Interviewer: What surface of the target does this binder cover?

Designer: A patch made mostly of loops on an NAD(P)-binding domain protein from Sordariomycetes. It includes neighbouring arginines, a glycine-rich turn followed by acidic residues, and a stretch rich in proline and other nonpolar residues. The binder is a helical minibinder of 92 residues. All structures and binding outcomes here are predictions, with no affinity measurements behind them.

Interviewer: The target sequence is: MAAKAIPVIVCGRRETIGESVAAGLKPEYELVHFVKTPEAGVKDLPLVLKGIPPETAASGVGTGNIADGAKAVILGGGYDDNDYEVMRKAVDAAALERRPVWLRNDLSVAMPPPGPEYGKAVVVRVKNLLSKLKKENSLDAAGSNMYWF

The starting binder is: KNLKELEEKYGGKLGDADAYFAYYYLLNHYKAYERLAKEGASKEKLEKMAEMTKGEFEYFIEREEDEELKKDLKDLFKEFLKLVEKVEKALN

Predicted complex (target, then binder):
Amino acid sequence: MAAKAIPVIVCGRRETIGESVAAGLKPEYELVHFVKTPEAGVKDLPLVLKGIPPETAASGVGTGNIADGAKAVILGGGYDDNDYEVMRKAVDAAALERRPVWLRNDLSVAMPPPGPEYGKAVVVRVKNLLSKLKKENSLDAAGSNMYWF
Amino acid sequence: KNLKELEEKYGGKLGDADAYFAYYYLLNHYKAYERLAKEGASKEKLEKMAEMTKGEFEYFIEREEDEELKKDLKDLFKEFLKLVEKVEKALN
């Protein structure tokens, strides 16, 4: 039987970029839920990470296969420190048994112009970091660390 | 508009953020530069970040078709340039 894709959540602001990222994360990673705003993240991440349906209407981007929660919450470039902090606090308060790692976009890294190549570059950076964390067993660690991709 | 007025207008409560992606993306670049400066990043790193961020602002402003958003992005850009000038002066 083929290895099961690792479930991840992406927090972005544009569904079209989210669709490109979801496609590019395959086959190793499954984008199970897509968060469109920090407010939705605060409300829904505690639920989705427990495998409970979100309260906010789902976008068409995520697969919805949330039964096993997610190993990572990935924040796009439209999520700043405050956005991360409010969502992180909401998730920490949920006292999850399976705590995700948090990946944040390092905006000091040079990127191609926004468009098709931008999404591909994001995927490469995310996959590189996730591969490293998987090799280090950091995706299964008890701690819920934050990393820059 | 100054940064306070921009944050009051756009402050994360605009529901569906798809139309306002450029604002949130550029604001995050502003905040990332500010954070790097506060953390004591090297002069070289701060200058490189400033150059890249100026390019991002110019890219989005030039292509923005909504005149109200375009004006607000220009205002945010002015705020960013003021921050850069302050930081670079402090480095010298």

The first candidate is D18N/R35K. What do those residues touch, and what happens?

Designer: Both sit in the binder's second helix. D18 rests against target R14, while R35 forms a salt bridge with target D81 and touches W148, close to the like charge of R104. Predicted binding is reduced. K35 keeps the salt bridge but loses the packing, and N18 only grazes target R13, R14 and E15. Either swap could be responsible, and the start remains the working design.

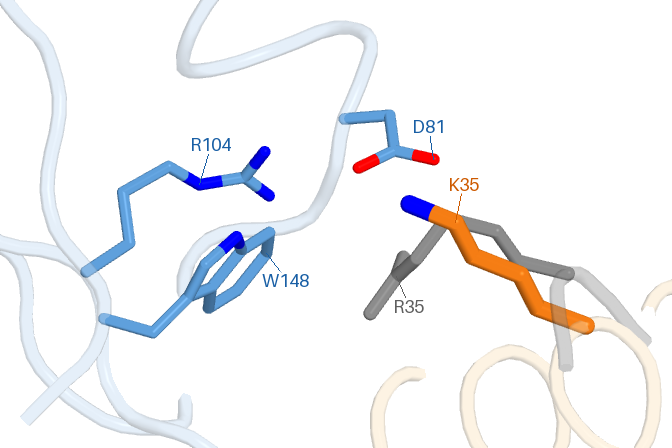
R35K near target D81, R104 and W148, with the old side chain gray, the new one orange and target residues blue. The close-ups each come from a single predicted structure, whose polar contacts are dashed; only those that persist from model to model count as bonds in the text.

Interviewer: What about A17E/F60L?

Designer: A17, in the second helix, lies against target R13, and F60, in the third, meets target P114. The pair greatly reduces predicted binding, and the binder has no reliable placement. Glutamate may crowd a small space, or leucine may cover the proline poorly, but these effects can't be separated.

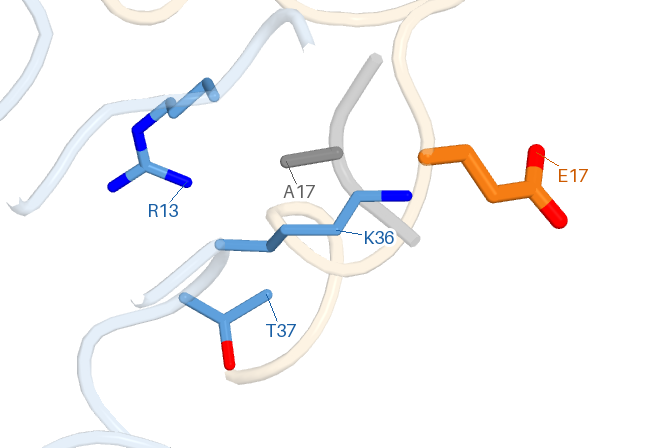
A17E beside target R13, K36 and T37.

Interviewer: And D18N by itself?

Designer: This neutralizes the aspartate lying against target R14, and predicted binding is sharply reduced. N18 again only brushes that loop, so a negative charge probably matters beside the arginines. Since D18N/R35K suffers less, R35K may soften the damage in that pairing, though its contacts don't show how.

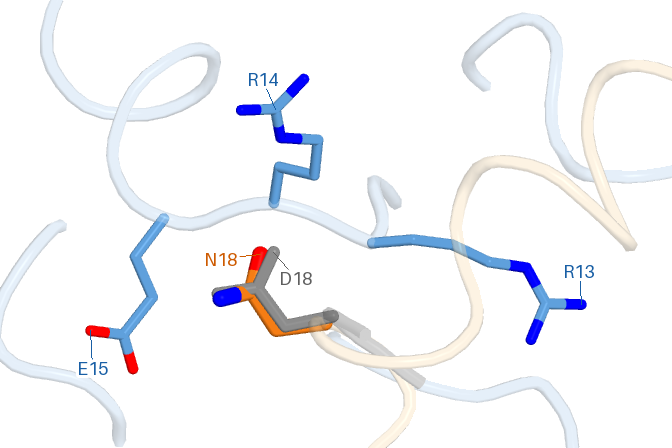
D18N with target R13, R14 and E15.

Interviewer: How does Y24W/Y25N fare?

Designer: In the second helix, Y24 leans on target R13, while Y25 contacts target G77 and Y118 and hydrogen bonds to the latter. Predicted binding is greatly reduced, with no trustworthy pose to inspect. Asparagine may leave a gap, and tryptophan may fit awkwardly.

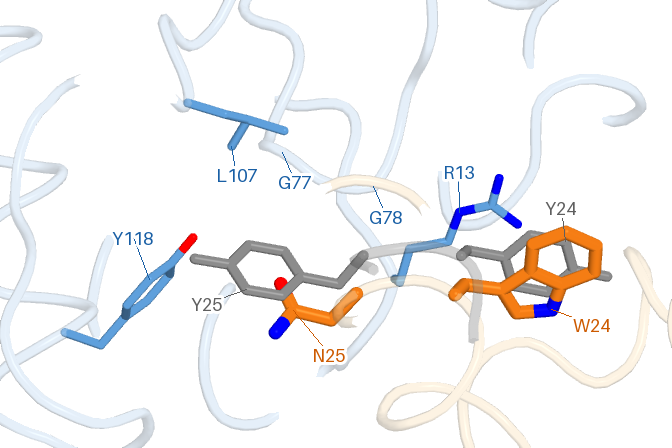
Y24W/Y25N among target R13, G77, G78, L107 and Y118.

Interviewer: Suppose the only swap is Y24Q.

Designer: That removes the ring lying against target R13, and predicted binding is much reduced. The binder's position becomes uncertain. An aromatic face can support an arginine's flat, charged end, and flexible glutamine probably makes a poor substitute.

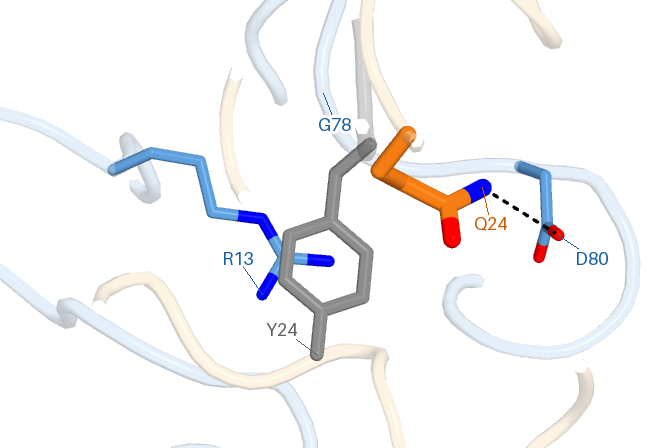
Y24Q near target R13, G78 and D80.

Interviewer: What comes of H29R/M49L?

Designer: H29 in the second helix and M49 in the third both touch target L107, with M49 also reaching S108. Here predicted binding is heavily reduced, and no dependable complex emerges. A long, charged arginine may suit the leucine badly, or branched L49 may lack methionine's reach.

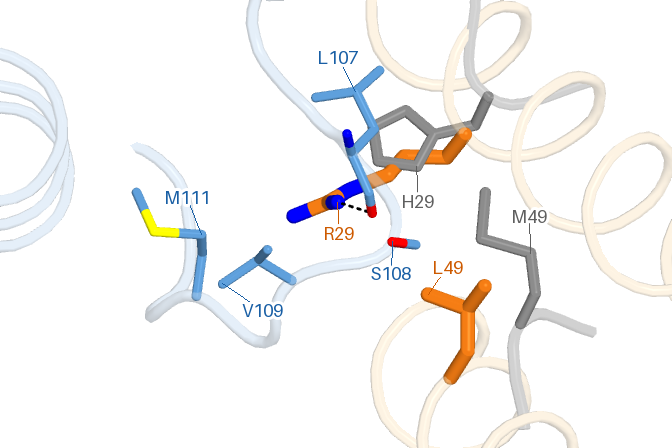
H29R/M49L beside target L107, S108, V109 and M111.

Interviewer: And F21D/F60L?

Designer: F21, in the second helix, sits against target R14, and F60 against target P114. Replacing both leaves predicted binding far reduced and the pose unresolved. Aspartate could in principle attract the arginine, but charge apparently can't make up for losing these rings.

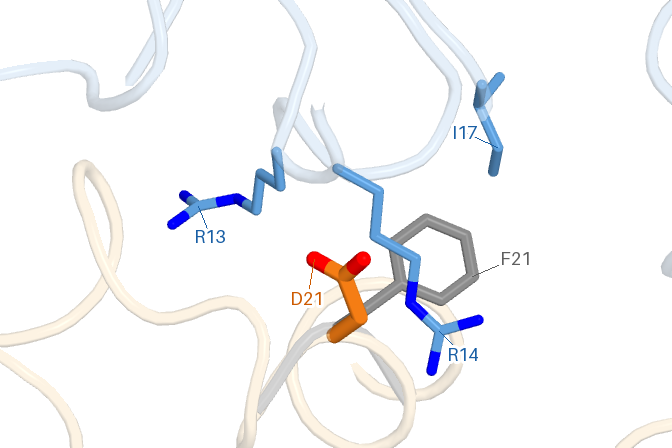
F21D, with the variant laid onto the earlier design's pose, near target R13, R14 and I17.

Interviewer: What does G12K/E56Y do?

Designer: G12, in the first helix, has no lasting target contact, and E56, in the third, only skims target P114. Predicted binding is improved, making this the working design. Y56 lies against target P113 and hydrogen bonds to the M111 backbone, while K12 stays unengaged. Elsewhere, binder M52 gains target V109, although binder K31 and R35 lose their packing against D80 and W148, respectively. The tyrosine is the likelier contributor, since rings suit proline surfaces, but neither swap appears alone.

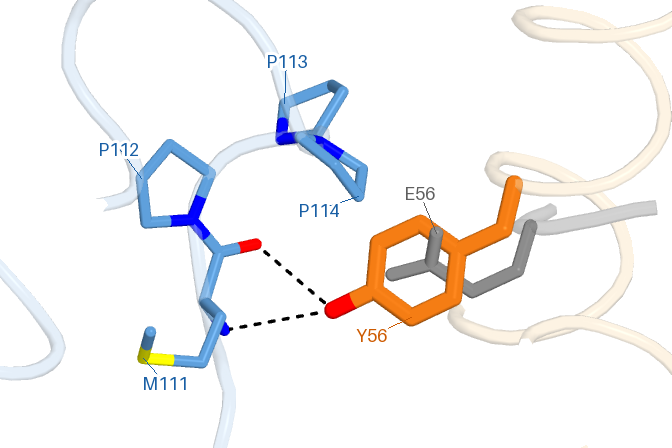
E56Y alongside target M111, P112, P113 and P114.

Interviewer: From there, what about G11K?

Designer: G11 is also in the first helix and makes no consistent contact with the target. The swap reduces predicted binding. K11 finds no partner either, and binder Y59 loses its contact with target P114. Glycine may allow a backbone shape needed near the helix end, but the contacts don't establish a cause.

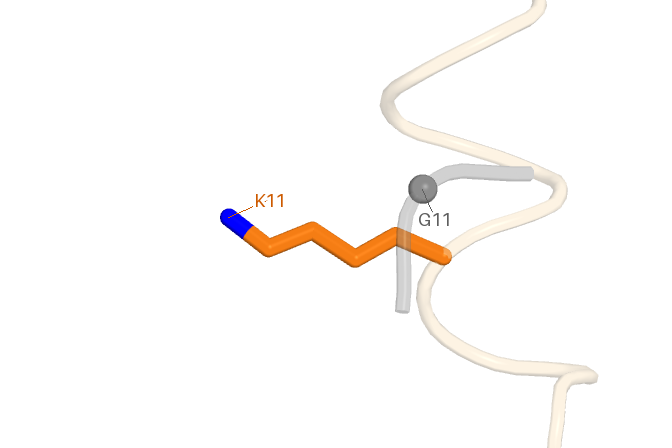
G11K, with no target residue close enough to be drawn.

Interviewer: How about F60H?

Designer: F60 covers target P114, and with histidine there, predicted binding is strongly reduced. H60 still touches the proline, but binder Y25 loses its contact with target G77 and its hydrogen bond to Y118. The smaller, more polar ring may change how the binder sits, with effects beyond its own position.

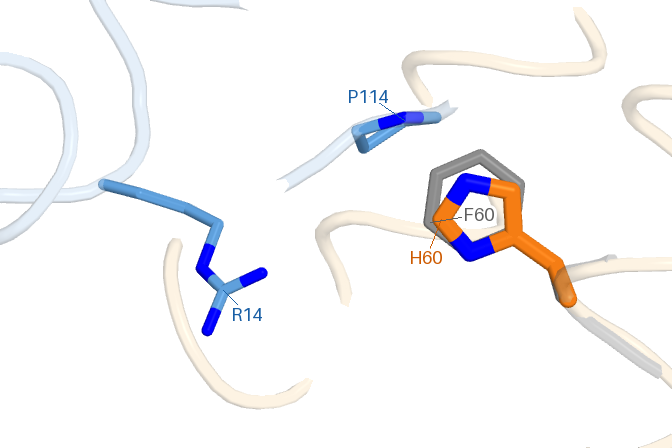
F60H with target R14 and P114.

Interviewer: What happens with D18E?

Designer: In the working design, D18 touches target R14 and shares a backbone hydrogen bond with R13. Glutamate improves predicted binding and is carried forward. E18 still meets R14, forms a salt bridge with target K36 and hydrogen bonds to the backbone of target E15. The extra methylene probably carries the charge to partners that aspartate can't reach, outweighing repulsion from the E15 side chain.

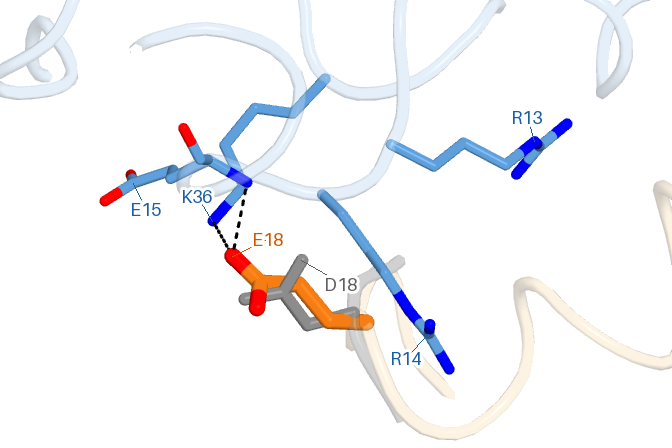
D18E among target R13, R14, E15 and K36.

Interviewer: And the candidate Y25W/N28A?

Designer: Y25 now contacts target G77, P114 and Y118, hydrogen bonding to Y118. N28, a helical turn along, hydrogen bonds to the target backbone at G77 and Y79 and touches D80 and L107. Predicted binding is improved, so both swaps join the working design. W25 keeps the tyrosine's contacts, while A28 gives up the asparagine's and settles against target G78. Binder E18 gains packing against target E15 and binder R35 regains W148, though binder Y59 loses P114. A larger ring with a smaller neighbour may fit more closely, but the credit belongs to the pair.

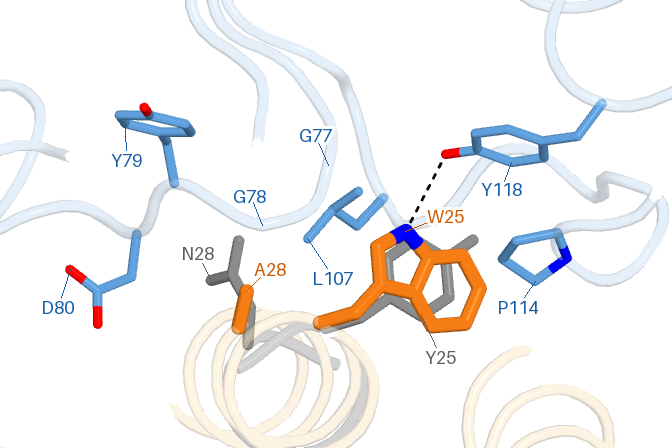
Y25W/N28A with target G77, G78, Y79, D80, L107, P114 and Y118.

Interviewer: Where does A17L/Y24E lead?

Designer: Both A17 and Y24 rest against target R13. Predicted binding is greatly reduced. E24 keeps that contact and adds a salt bridge, but L17 has no stable partner. Binder L14 also loses a contact with target E39, and binder E18 its packing against E15. The salt bridge seemingly can't offset the lost ring, the added bulk at position 17, or both.

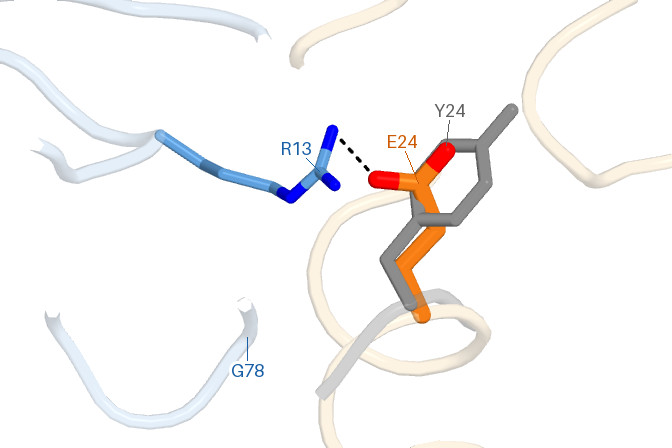
Y24E near target R13 and G78.

Interviewer: What about G15S/W25F?

Designer: G15, in the loop before the second helix, just brushes target T37. W25 spans target G77, P114 and Y118. This candidate has reduced predicted binding. S15 makes no persistent contact, and F25 keeps P114 and Y118 but loses G77 and the hydrogen bond to Y118. Phenylalanine's smaller ring has no donor, which could explain the result, though the loop swap may contribute.

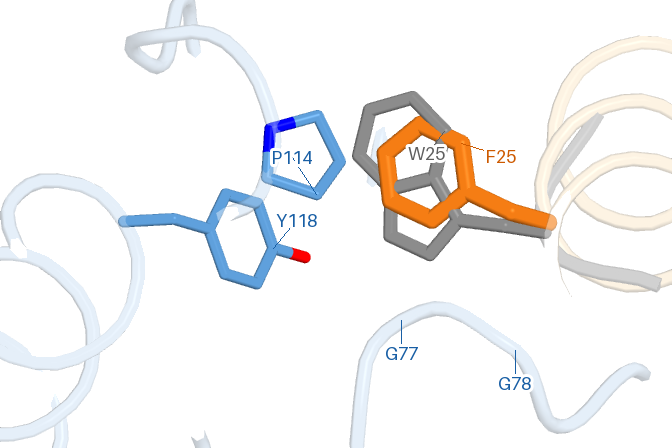
W25F beside target G77, G78, P114 and Y118.

Interviewer: How does A28S/M49G turn out?

Designer: A28 touches target G78, and M49 lies across target L107 and S108. Predicted binding is sharply reduced. S28 adds hydrogen bonds to the target backbone from G77 to Y79, but G49 loses hold of the target, and binder L14 and E18 lose packing against E39 and E15. Removing methionine probably costs both nonpolar contact and helix stability, although serine's own effect is unknown.

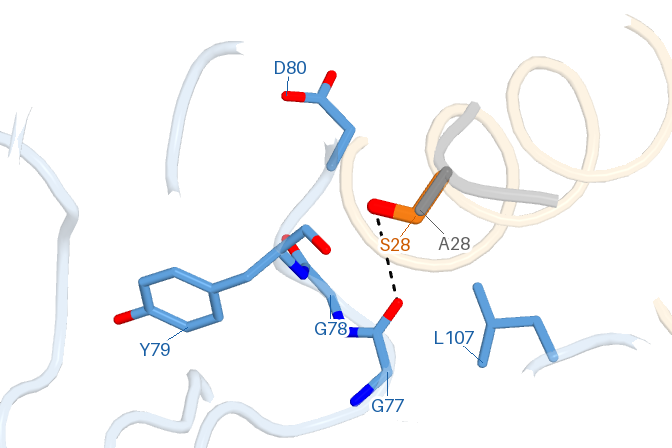
A28S with target G77, G78, Y79, D80 and L107.

Interviewer: And H29Y?

Designer: H29 sits against target L107. With tyrosine, predicted binding is reduced. Y29 keeps the leucine contact and binder Y59 regains target P114, but binder W25 loses its hydrogen bond to Y118, and binder E18 its packing against E15. The larger ring may nudge the helix out of alignment.

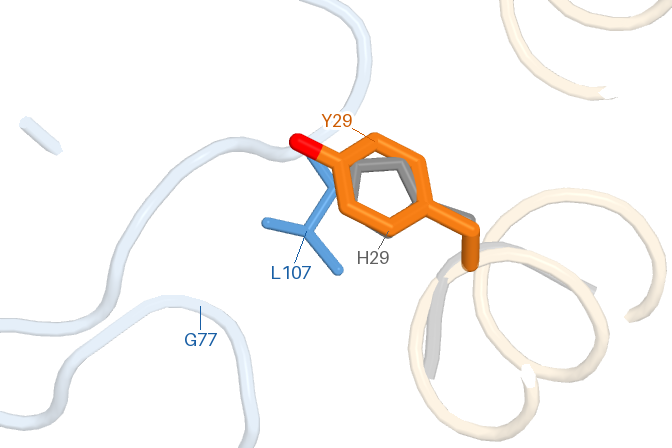
H29Y near target G77 and L107.

Interviewer: What does Y24P/A28H give?

Designer: Y24 supports target R13, and A28 meets target G78. The swaps greatly reduce predicted binding. H28 touches target G78, Y79 and D80 and hydrogen bonds to the Y79 backbone, but P24 has no lasting contact. Binder L14 and E18 again lose packing. Proline removes the aromatic face and probably distorts the helix, while histidine may add crowding.

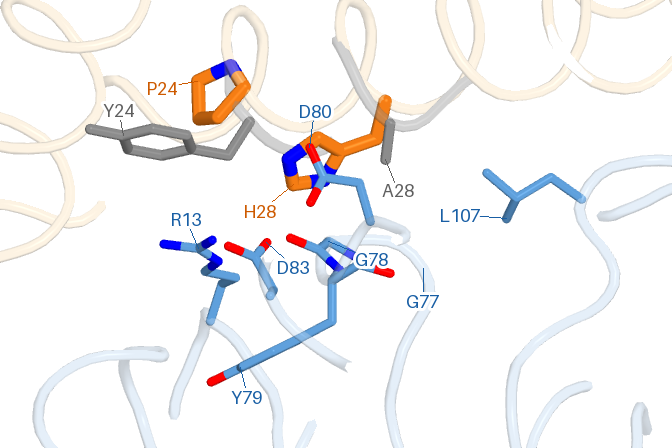
Y24P/A28H among target R13, G77, G78, Y79, D80, D83 and L107.

Interviewer: Which design is best overall?

Designer: The one carrying G12K/D18E/Y25W/N28A/E56Y. Its predicted binding is greatly improved over the start, and its interface is modelled with confidence.

Its sequence is: KNLKELEEKYGKKLGDAEAYFAYYWLLAHYKAYERLAKEGASKEKLEKMAEMTKGYFEYFIEREEDEELKKDLKDLFKEFLKLVEKVEKALN

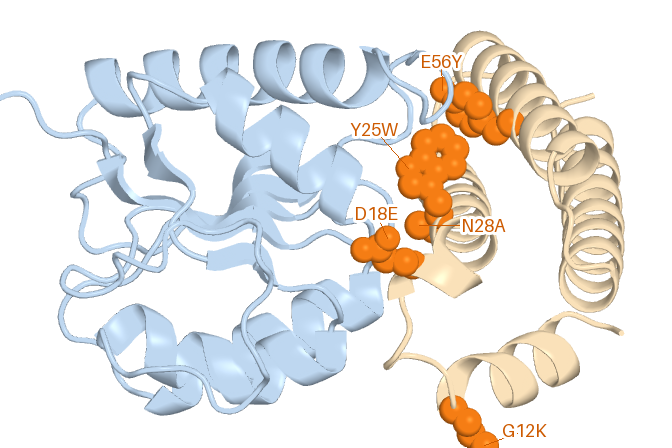
The whole final complex, with the target pale blue, the binder pale orange and side chains that differ from the start as orange spheres.

Interviewer: So what does this target want from a binder?

Designer: Around target R13 and R14, the predictions favor aromatic packing from binder Y24 and probably F21, with a small A17 alongside. Position 18 does best with an acid long enough to reach target K36. By the target's glycine turn and Y118, they favor a large ring that can hydrogen bond at binder position 25, paired with alanine at 28.

Along the target loop from L107 to P114, the favored design uses H29, A32, M49 and M52 for packing, Y56 to bond to the backbone, and Y59 and F60 to cover the prolines. A positive side chain at binder position 35 pairs with target D81.

The predictions argue against neutralizing position 18, putting glutamine at 24 or histidine at 60, enlarging H29 to tyrosine, or replacing G11 with lysine. They also discourage giving up established packing, since several candidates gain a salt bridge or hydrogen bonds and still show greatly reduced predicted binding.